# Fitting a minibinder to an acyl-CoA hydrolase

A methionine juts from a helix of this target, an acyl-CoA hydrolase from Gammaproteobacteria, offering a flexible, greasy side chain beside the edge of a beta strand. Farther along the site lies a helix crowded with arginines. A 91-residue minibinder was modelled across this surface and altered by a script, one mutant at a time. All structures and binding effects here came from computation, not from measurement.

Target sequence: MITQAAKPVSVSAIHDHTYKIFPNDLNSTETVFGGLIMATLDRVASVVAERHSGKSCVTASVDAMHFLKPAKRGDILIFQASINRSWQTSMEVGVRVLAEDYRTGDRRHMVSAYFTFVATDENGVKTSVPQVIAETEDEKRRYQEAGDRRDRRRQEAEARRSRK

Starting binder: MKKLTLEEAKELAEAWKEYVEYDSSSVEPAEYPDGTEVYWIILEKDDGTMHAMPNEVEIDINKINKAVFKGKDLTNVELFDAIEEFVYGDD

Predicted structure:
């Protein structure tokens, strides 16, 4: 099943990767280091990309990252990631982090972002990835929106190159 | 073998900000559980739009340089064009 056949979103998704915040994870203002969040998001999202592609993947960029609320000492972070769409050699993985108050179980939306991965072979050359099968209405919406984001990014890049 | 220093990452972030015409740049250090250290280049627009790139993990610039430019030194503009072509160029 790791051929070029299209794959459903659900096959690669991560729903519940958890991390408890310890004192050493906090900066001097008692908020979680942004680097910790970014590194963990990158690792979780890369698993989704690797599961989908069956290939080694590199993180190309992260868009639309919104830090809505800081996490606090003692919070449980819940990392969720799923593939939105793929192209010939690239994929967009949507991610989010929830902060859970361990005393109440209440969850707050802390961060969301869109990671672009490029699949590469052992020589670092771009290689093909399977198409994505969007099954639920939310998956279909994310699939369409990922296309709109990528078109915008490509148009901006092309515009910059033509002005030179 | 091509890891940027923090100072180099800050210079690259500023150059990248100018290239994409964003409003501010910053560099966020990150340490992965295996002890690997990277610098995330973070670009922001005033409307809250954010774009982030890890400078070590995201794209192996030396592989691009070897494969495409045969090891030539790239200007910042050439580097940014090459990265965008790698990411968004159709195969």
């Amino acid at each position: 099943m790791i051929t070029q056949a299209a794959k459903p979103v659900s096959v690669s998704a991560i729903h519940d990767h958890t991390y408890k915040i310890f004192p050493n994870d906090l900066n001097s203002t008692e908020t979680v280091f942004g680097g910790l969040i970014m590194a963990t998001l990158d690792r979780v999202a890369s698993v989704v990309a690797e599961r989908h592609s069956g290939k080694s993947c590199v993180t190309a960029s992260v868009d639309a990252m919104h830090f809505l609320k800081p996490a606090k000492r003692g919070d449980i972070l819940i990392f969720q990631a799923s593939i939105n769409r793929s192209w010939q050699t690239s994929m967009e993985v949507g991610v989010r982090v929830l902060a859970e108050d361990y005393r109440t179980g209440d969850r707050r939306h802390m961060v969301s972002a869109y990671f672009t991965f490029v699949a590469t072979d052992e020589n670092g050359v771009k290689t093909s990835v399977p198409q994505v099968i969007a099954e639920t209405e939310d998956e279909k919406r994310r699939y369409q929106e990922a296309g709109d984001r990528r078109d915008r990014r490509r148009q901006e890049a092309e515009a910059r190159r033509s002005r030179k | 073998m091509k890891k940027l220093t923090l100072e180099e990452a800050k210079e690259l972030a500023e150059a990248w900000k100018e290239y994409v015409e964003y409003d501010s740049s910053s560099v966020e250090p990150a340490e992965y559980p295996d002890g690997t250290e990277v610098y995330w280049i973070i670009l922001e627009k005033d409307d809250g739009t954010m774009h982030a790139m890890p400078n070590e993990v995201e794209i192996d610039i030396n592989k691009i340089n070897k494969a495409v430019f045969k090891g030539k030194d790239l200007t910042n503009v050439e580097l940014f064009d090459a990265i965008e072509e790698f990411v968004y160029g159709d195969d």

In the starting model, the binder's third strand paired with the target's through backbone hydrogen bonds, from binder M50 to target A64 and from binder A52 to target V62. The binder's W40 lay against that methionine, M38, while its Y32 touched the same helix. Its last helix and acidic tail reached the target's R150, R153, R154 and R160.

## 1. I to P at position 59

Swapping I for P at position 59 left predicted binding essentially unchanged. Neither side chain kept a steady contact with the target from this binder loop. Proline restricts the backbone, but the loop apparently tolerated that, and only a few packing contacts shuffled elsewhere. The starting binder remained the best design so far.

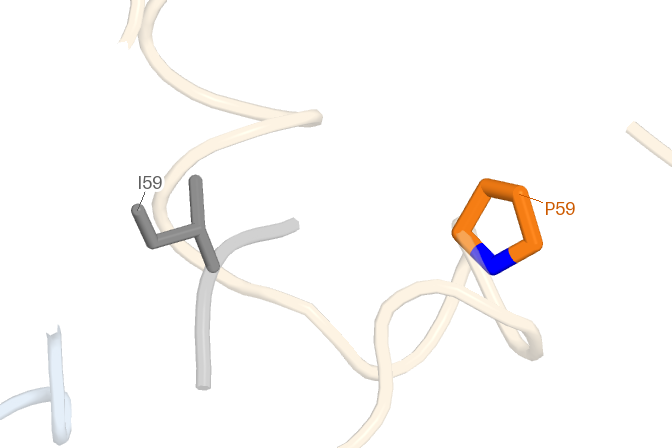
I to P at position 59, with the old binder overlaid on the new pose and no target residue near enough to draw; in the close-ups, old side chains are gray, new ones orange and target residues blue. In every panel, a dashed line is a polar contact in that particular model; a bond that most other predictions lack is treated as absent in the text.

## 2. Y to W at position 32

Y to W at position 32 was predicted to be harmful. From the binder's first strand, Y32 had packed against the target's A39, D42 and R43 and hydrogen-bonded to D42. Tryptophan still touched A39 and D42 but gave up both the hydrogen bond and R43. A tyrosine hydroxyl is a good partner for a carboxylate, and the larger ring probably could not place its own donor as well. Y32 stayed.

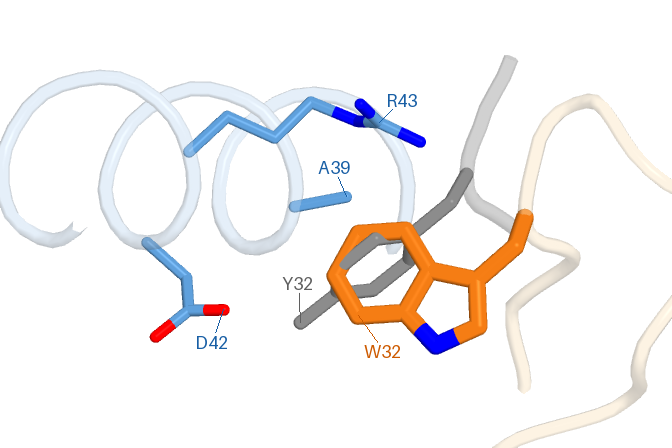
Y to W at position 32, with target residues A39, D42 and R43.

## 3. E to S at position 58

The mutant with E to S at position 58 outperformed the starting binder in silico. The binder's glutamate had only grazed the target's V58, and serine made no lasting contact at all. Elsewhere, binder D91 picked up packing on target W87 and a salt bridge to R150, while binder E28 and V87 lost packing on target M38 and A60.

Removing a charge from beside a hydrophobic residue may have helped, though the contacts offer no direct explanation. This became the best design so far, and S58 was carried forward.

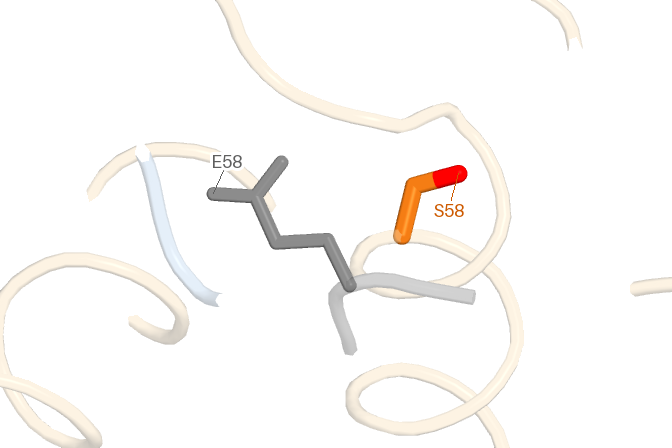
E to S at position 58, with the old binder overlaid on the new pose and no target residue close enough to show.

## 4. E to L at position 21 and G to A at position 48

Combining E to L at position 21 with G to A at position 48 reduced predicted binding. Binder loop residue 21 only brushed the target's R163 before and after, although leucine cannot offer an arginine the opposite charge. Position 48, in the third strand, had no steady target contact either way. Binder Y32 lost its packing on target R43, and binder M50 its packing on target M65. Either swap could have been responsible, and neither was kept.

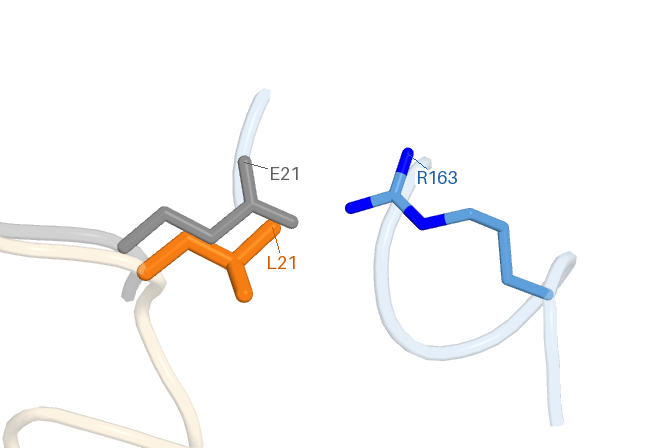
E to L at position 21, with target residue R163.

## 5. A to S at position 52

With A to S at position 52, the binder was predicted to bind more weakly. The backbone hydrogen bond to the target's V62 survived, so the strands still paired there, though binder Y32 lost its packing on target D42. This position lies near the target's nonpolar M38 and V62, and a plausible reading is that the added hydroxyl found no partner to repay the cost of leaving water. Alanine was retained.

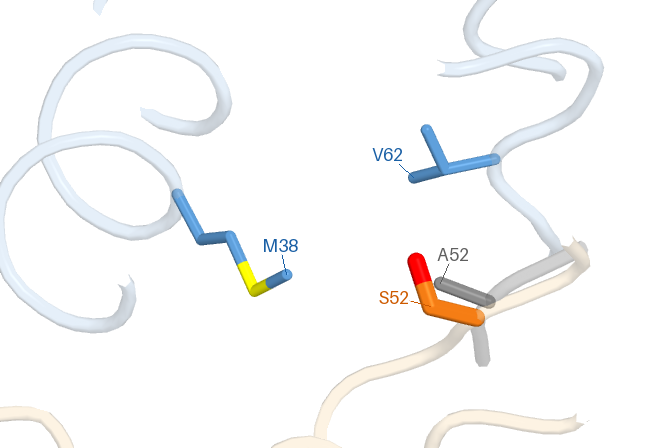
A to S at position 52, with target residues M38 and V62.

## 6. A to D at position 52

A to D at position 52 brought a large predicted loss. The pose shifted, and aspartate made no steady contact with the target. The backbone bond to target V62 disappeared, as did the one from binder M50 to target A64, undoing the strand pairing.

Burying a charge generally costs more than burying a hydroxyl. Together, the serine and aspartate results suggested that this spot suits a small, nonpolar side chain, and A52 stayed.

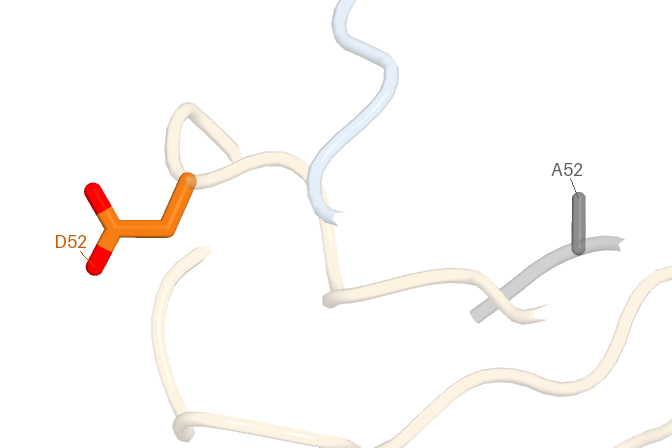
A to D at position 52, with the old binder overlaid on the new pose and no target residue within drawing range.

## 7. F to T at position 86 and D to W at position 91

The mutant carrying F to T at position 86 and D to W at position 91 underperformed badly in silico. In the binder's last helix, F86 had packed on the target's V118 and K126, with a backbone hydrogen bond to K126. Threonine hardly reached that lysine.

At the binder's tip, D91 had touched target W87 and formed a salt bridge with R150. Tryptophan lay against R150 and R154 but could not pair with their charges. A hydrophobic contact and an ion pair thus went together, leaving their shares of the loss unknown. Both swaps were dropped.

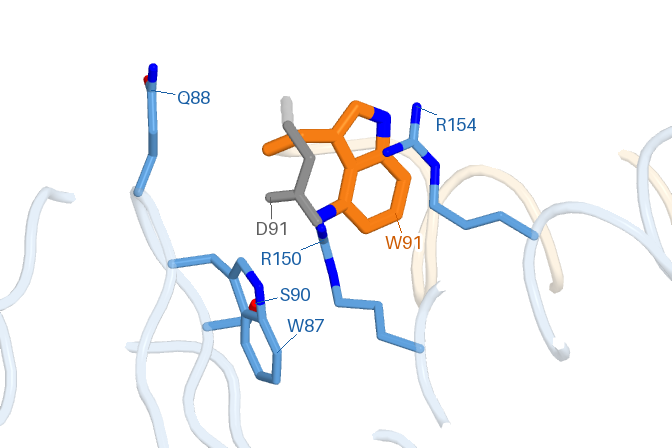
D to W at position 91, with target residues W87, Q88, S90, R150 and R154.

## 8. G to Y at position 48

Predicted binding fell sharply with G to Y at position 48. Neither residue held a steady target contact, yet the pose moved, and nearby binder M50 lost its backbone bond to target A64 and its packing on M65.

Glycine needs little room and allows backbone angles that other residues resist. Either property could matter at the start of this strand, which would also fit the earlier mutant containing alanine here. G48 was kept.

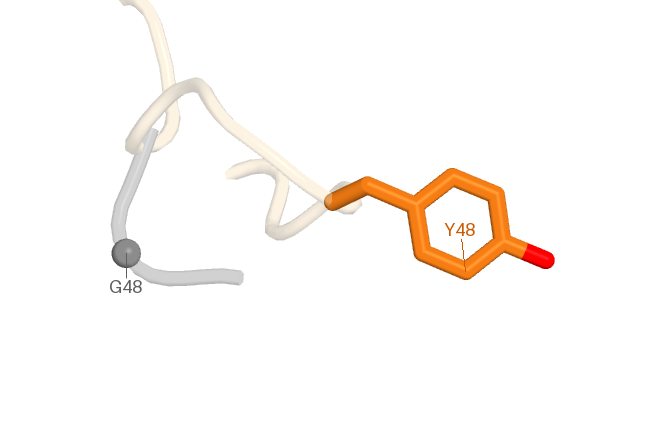
G to Y at position 48, with the old binder overlaid on the new pose and no target residue near enough to appear.

## 9. E to R at position 14 and V to I at position 20

E to R at position 14, together with V to I at position 20, gave a predicted gain. Both sit in the binder's first helix. Residue 14 had no steady target contact in either form, while residue 20 packed on the target's R160 before and after. Isoleucine offers a little more surface to an arginine's hydrocarbon stem.

Elsewhere, binder D81 gained a salt bridge and a backbone hydrogen bond to target R161, and binder M50 traded target M65 for F33. The credit could not be divided between the swaps. Both joined S58 in the best design so far.

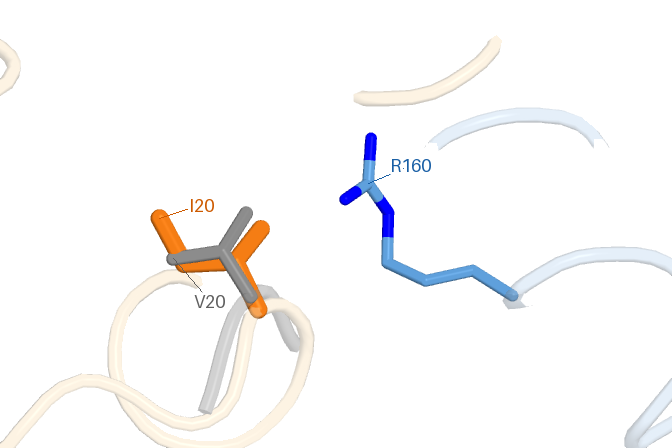
V to I at position 20, with target residue R160.

## 10. W to F at position 40

W to F at position 40 was predicted to be very harmful. From the binder's second strand, W40 had touched M38 and D42 on the target's helix and V62 on its strand. Phenylalanine kept M38 and picked up A39 but reached neither D42 nor V62. The larger indole ring seemed to bridge helix and strand in a way that a smaller aromatic could not. W40 remained.

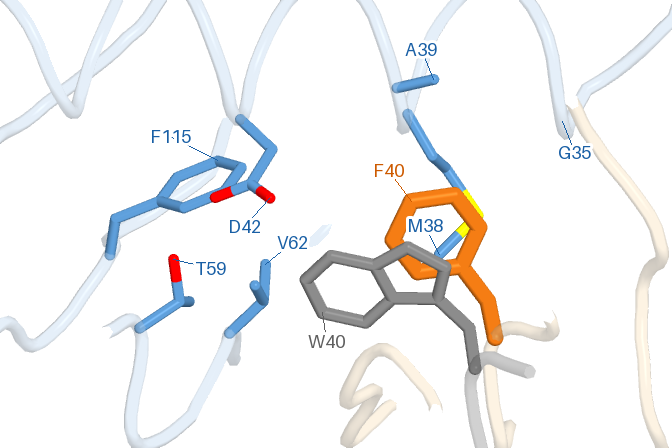
W to F at position 40, with target residues G35, M38, A39, D42, T59, V62 and F115.

## 11. W to F at position 40 and Y to F at position 88

Pairing W to F at position 40 with Y to F at position 88 produced a large predicted loss against the best design so far. Binder F40 again touched only target M38 and A39. In the binder's last helix, Y88 had packed among the target's R150, R153 and R154 and hydrogen-bonded to R153. Without the hydroxyl, that bond and the R154 contact vanished.

Since the swap at 40 was already very costly alone, the effect of the one at 88 stayed uncertain. Neither was adopted.

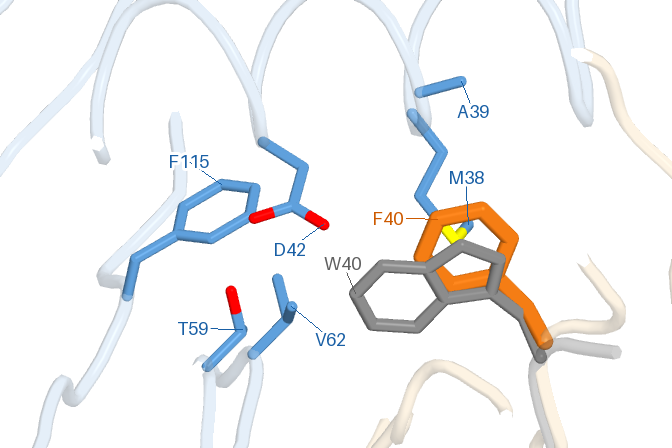
W to F at position 40, with target residues M38, A39, D42, T59, V62 and F115.

## 12. E to T at position 28 and W to F at position 40

A binder with E to T at position 28 and W to F at position 40 was predicted to bind far more weakly. E28, in the binder's first strand, had packed on the target's G34 and G35 and hydrogen-bonded to the backbone of G35. Glycines leave the backbone accessible to a long polar side chain, but the shorter threonine only skimmed G35.

Binder F40 once more missed target D42 and V62. That swap could account for the loss by itself, so threonine's cost was unresolved. Both were discarded.

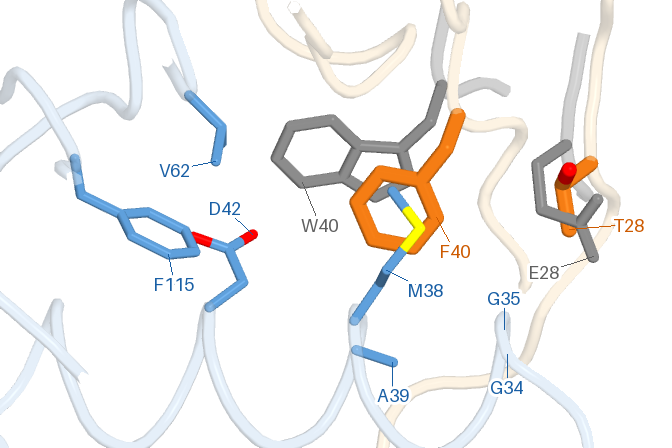
W to F at position 40 and E to T at position 28, with target residues G34, G35, M38, A39, D42, V62 and F115.

## 13. H to I at position 51 and K to R at position 66

Predicted binding was reduced by H to I at position 51 combined with K to R at position 66. On the binder's pairing strand, H51 had hydrogen-bonded to the target's D63. Isoleucine, which has no side-chain donor, packed on S61 instead, and neighboring binder M50 lost its backbone bond to target A64.

In the binder's second helix, R66 reached the backbone of target N123 with a hydrogen bond, where lysine had made no steady contact. Weaker strand pairing may have outweighed that addition, but neither swap was tested alone. Neither was kept.

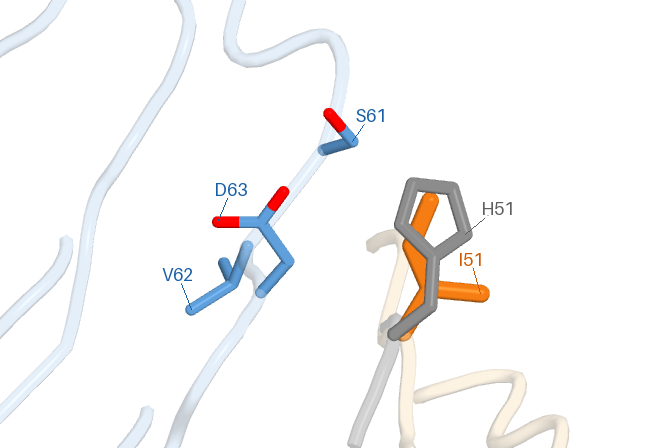
H to I at position 51, with target residues S61, V62 and D63.

## 14. D to Y at position 47

The mutant with D to Y at position 47 fell far behind in silico. The binder's aspartate had only just touched the target's H66, and tyrosine made no steady contact. Far away, binder D90 lost its packing on target Q88, and binder D91 its salt bridge to R154.

These changes do not readily explain so large an effect. Aspartate often stabilizes tight turns, so it may have been shaping the loop leading into the pairing strand. D47 stayed.

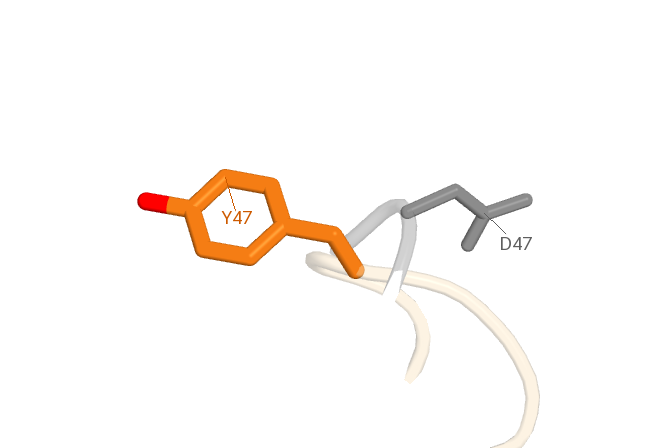
D to Y at position 47, with no target residue close enough to draw.

## 15. Y to F at position 19

Y to F at position 19 resulted in a predicted loss. Both rings packed on the target's R160 and K164 from the binder's first helix. Nearby, however, binder D81 and E84 lost their salt bridges to target R161, and D81 lost its backbone bond there while gaining a salt bridge to R160. The hydroxyl may have helped organize this charged patch indirectly. Tyrosine was retained.

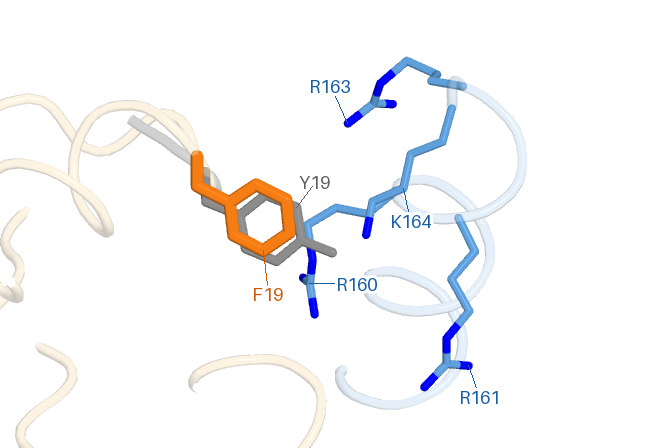
Y to F at position 19, with target residues R160, R161, R163 and K164.

## 16. E to R at position 44 and E to F at position 84

Making E to R at position 44 alongside E to F at position 84 greatly reduced predicted binding. The mutant could not be placed reliably on the target, so its contacts could not be read. Beforehand, E44 in the binder's second strand had no steady target contact, whereas E84 in its last helix formed salt bridges with target R160 and R161.

Removing acids and adding a positive charge plausibly suited this arginine-rich site poorly, though the blame could not be pinned on either swap. Both were dropped.

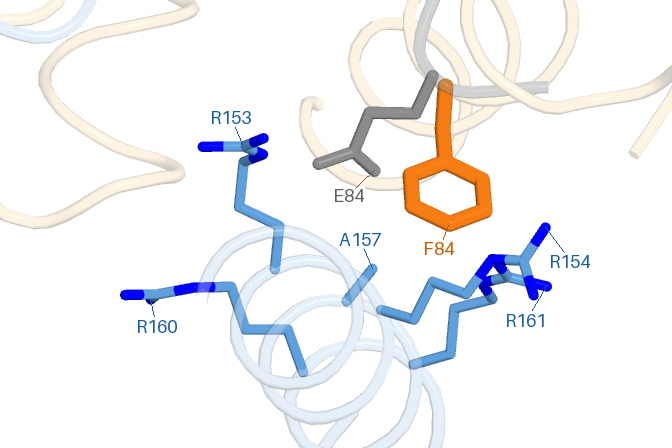
E to F at position 84, with target residues R153, R154, A157, R160 and R161.

## The final design

The best design overall was mutant 9, carrying E to R at position 14, V to I at position 20 and E to S at position 58. It far outperformed the starting binder in silico, and its interface was predicted with confidence.

Final binder: MKKLTLEEAKELARAWKEYIEYDSSSVEPAEYPDGTEVYWIILEKDDGTMHAMPNEVSIDINKINKAVFKGKDLTNVELFDAIEEFVYGDD

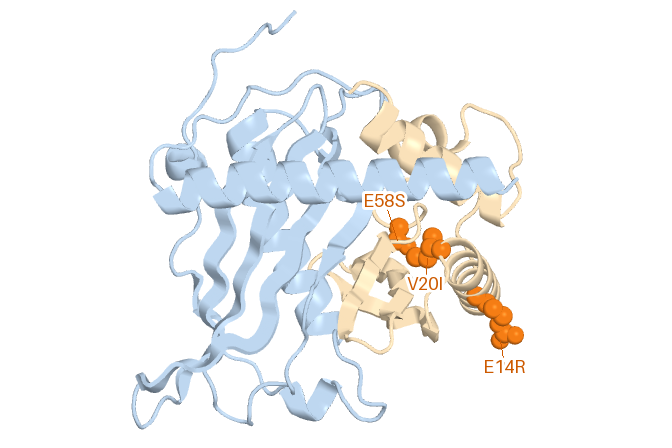
The whole final complex, with the target pale blue, the binder pale orange and the side chains that differ from the start shown as orange spheres.

## What this target wants

At the center, the predictions favored tryptophan at binder position 40, spanning the target's M38, D42 and V62, and tyrosine at 32, hydrogen-bonded to D42. They also favored intact pairing of binder residues 50 and 52 with target A64 and V62, with a small, nonpolar alanine at 52 and with D47 and G48 leading into the strand.

Along the target's basic helix, the favored design placed Y19 and I20 against R160, and the acids D81, E84 and D91 opposite arginines. It also kept binder F86 on target V118, Y88 among the arginines, H51 bonded to D63 and E28 bonded to the backbone of G35. The evidence for these acids and the latter contacts was less direct, coming from combined swaps or from the modelled contacts alone. R14, I20 and S58 were worth keeping, although only serine's predicted benefit was isolated.

The predictions argued against a smaller ring at 40, a larger one at 32, a polar or charged side chain at 52, bulky aromatics at 47 or 48, and removing the hydroxyl at 19. They also counseled caution about taking negative charge away from the surface facing the target's arginines.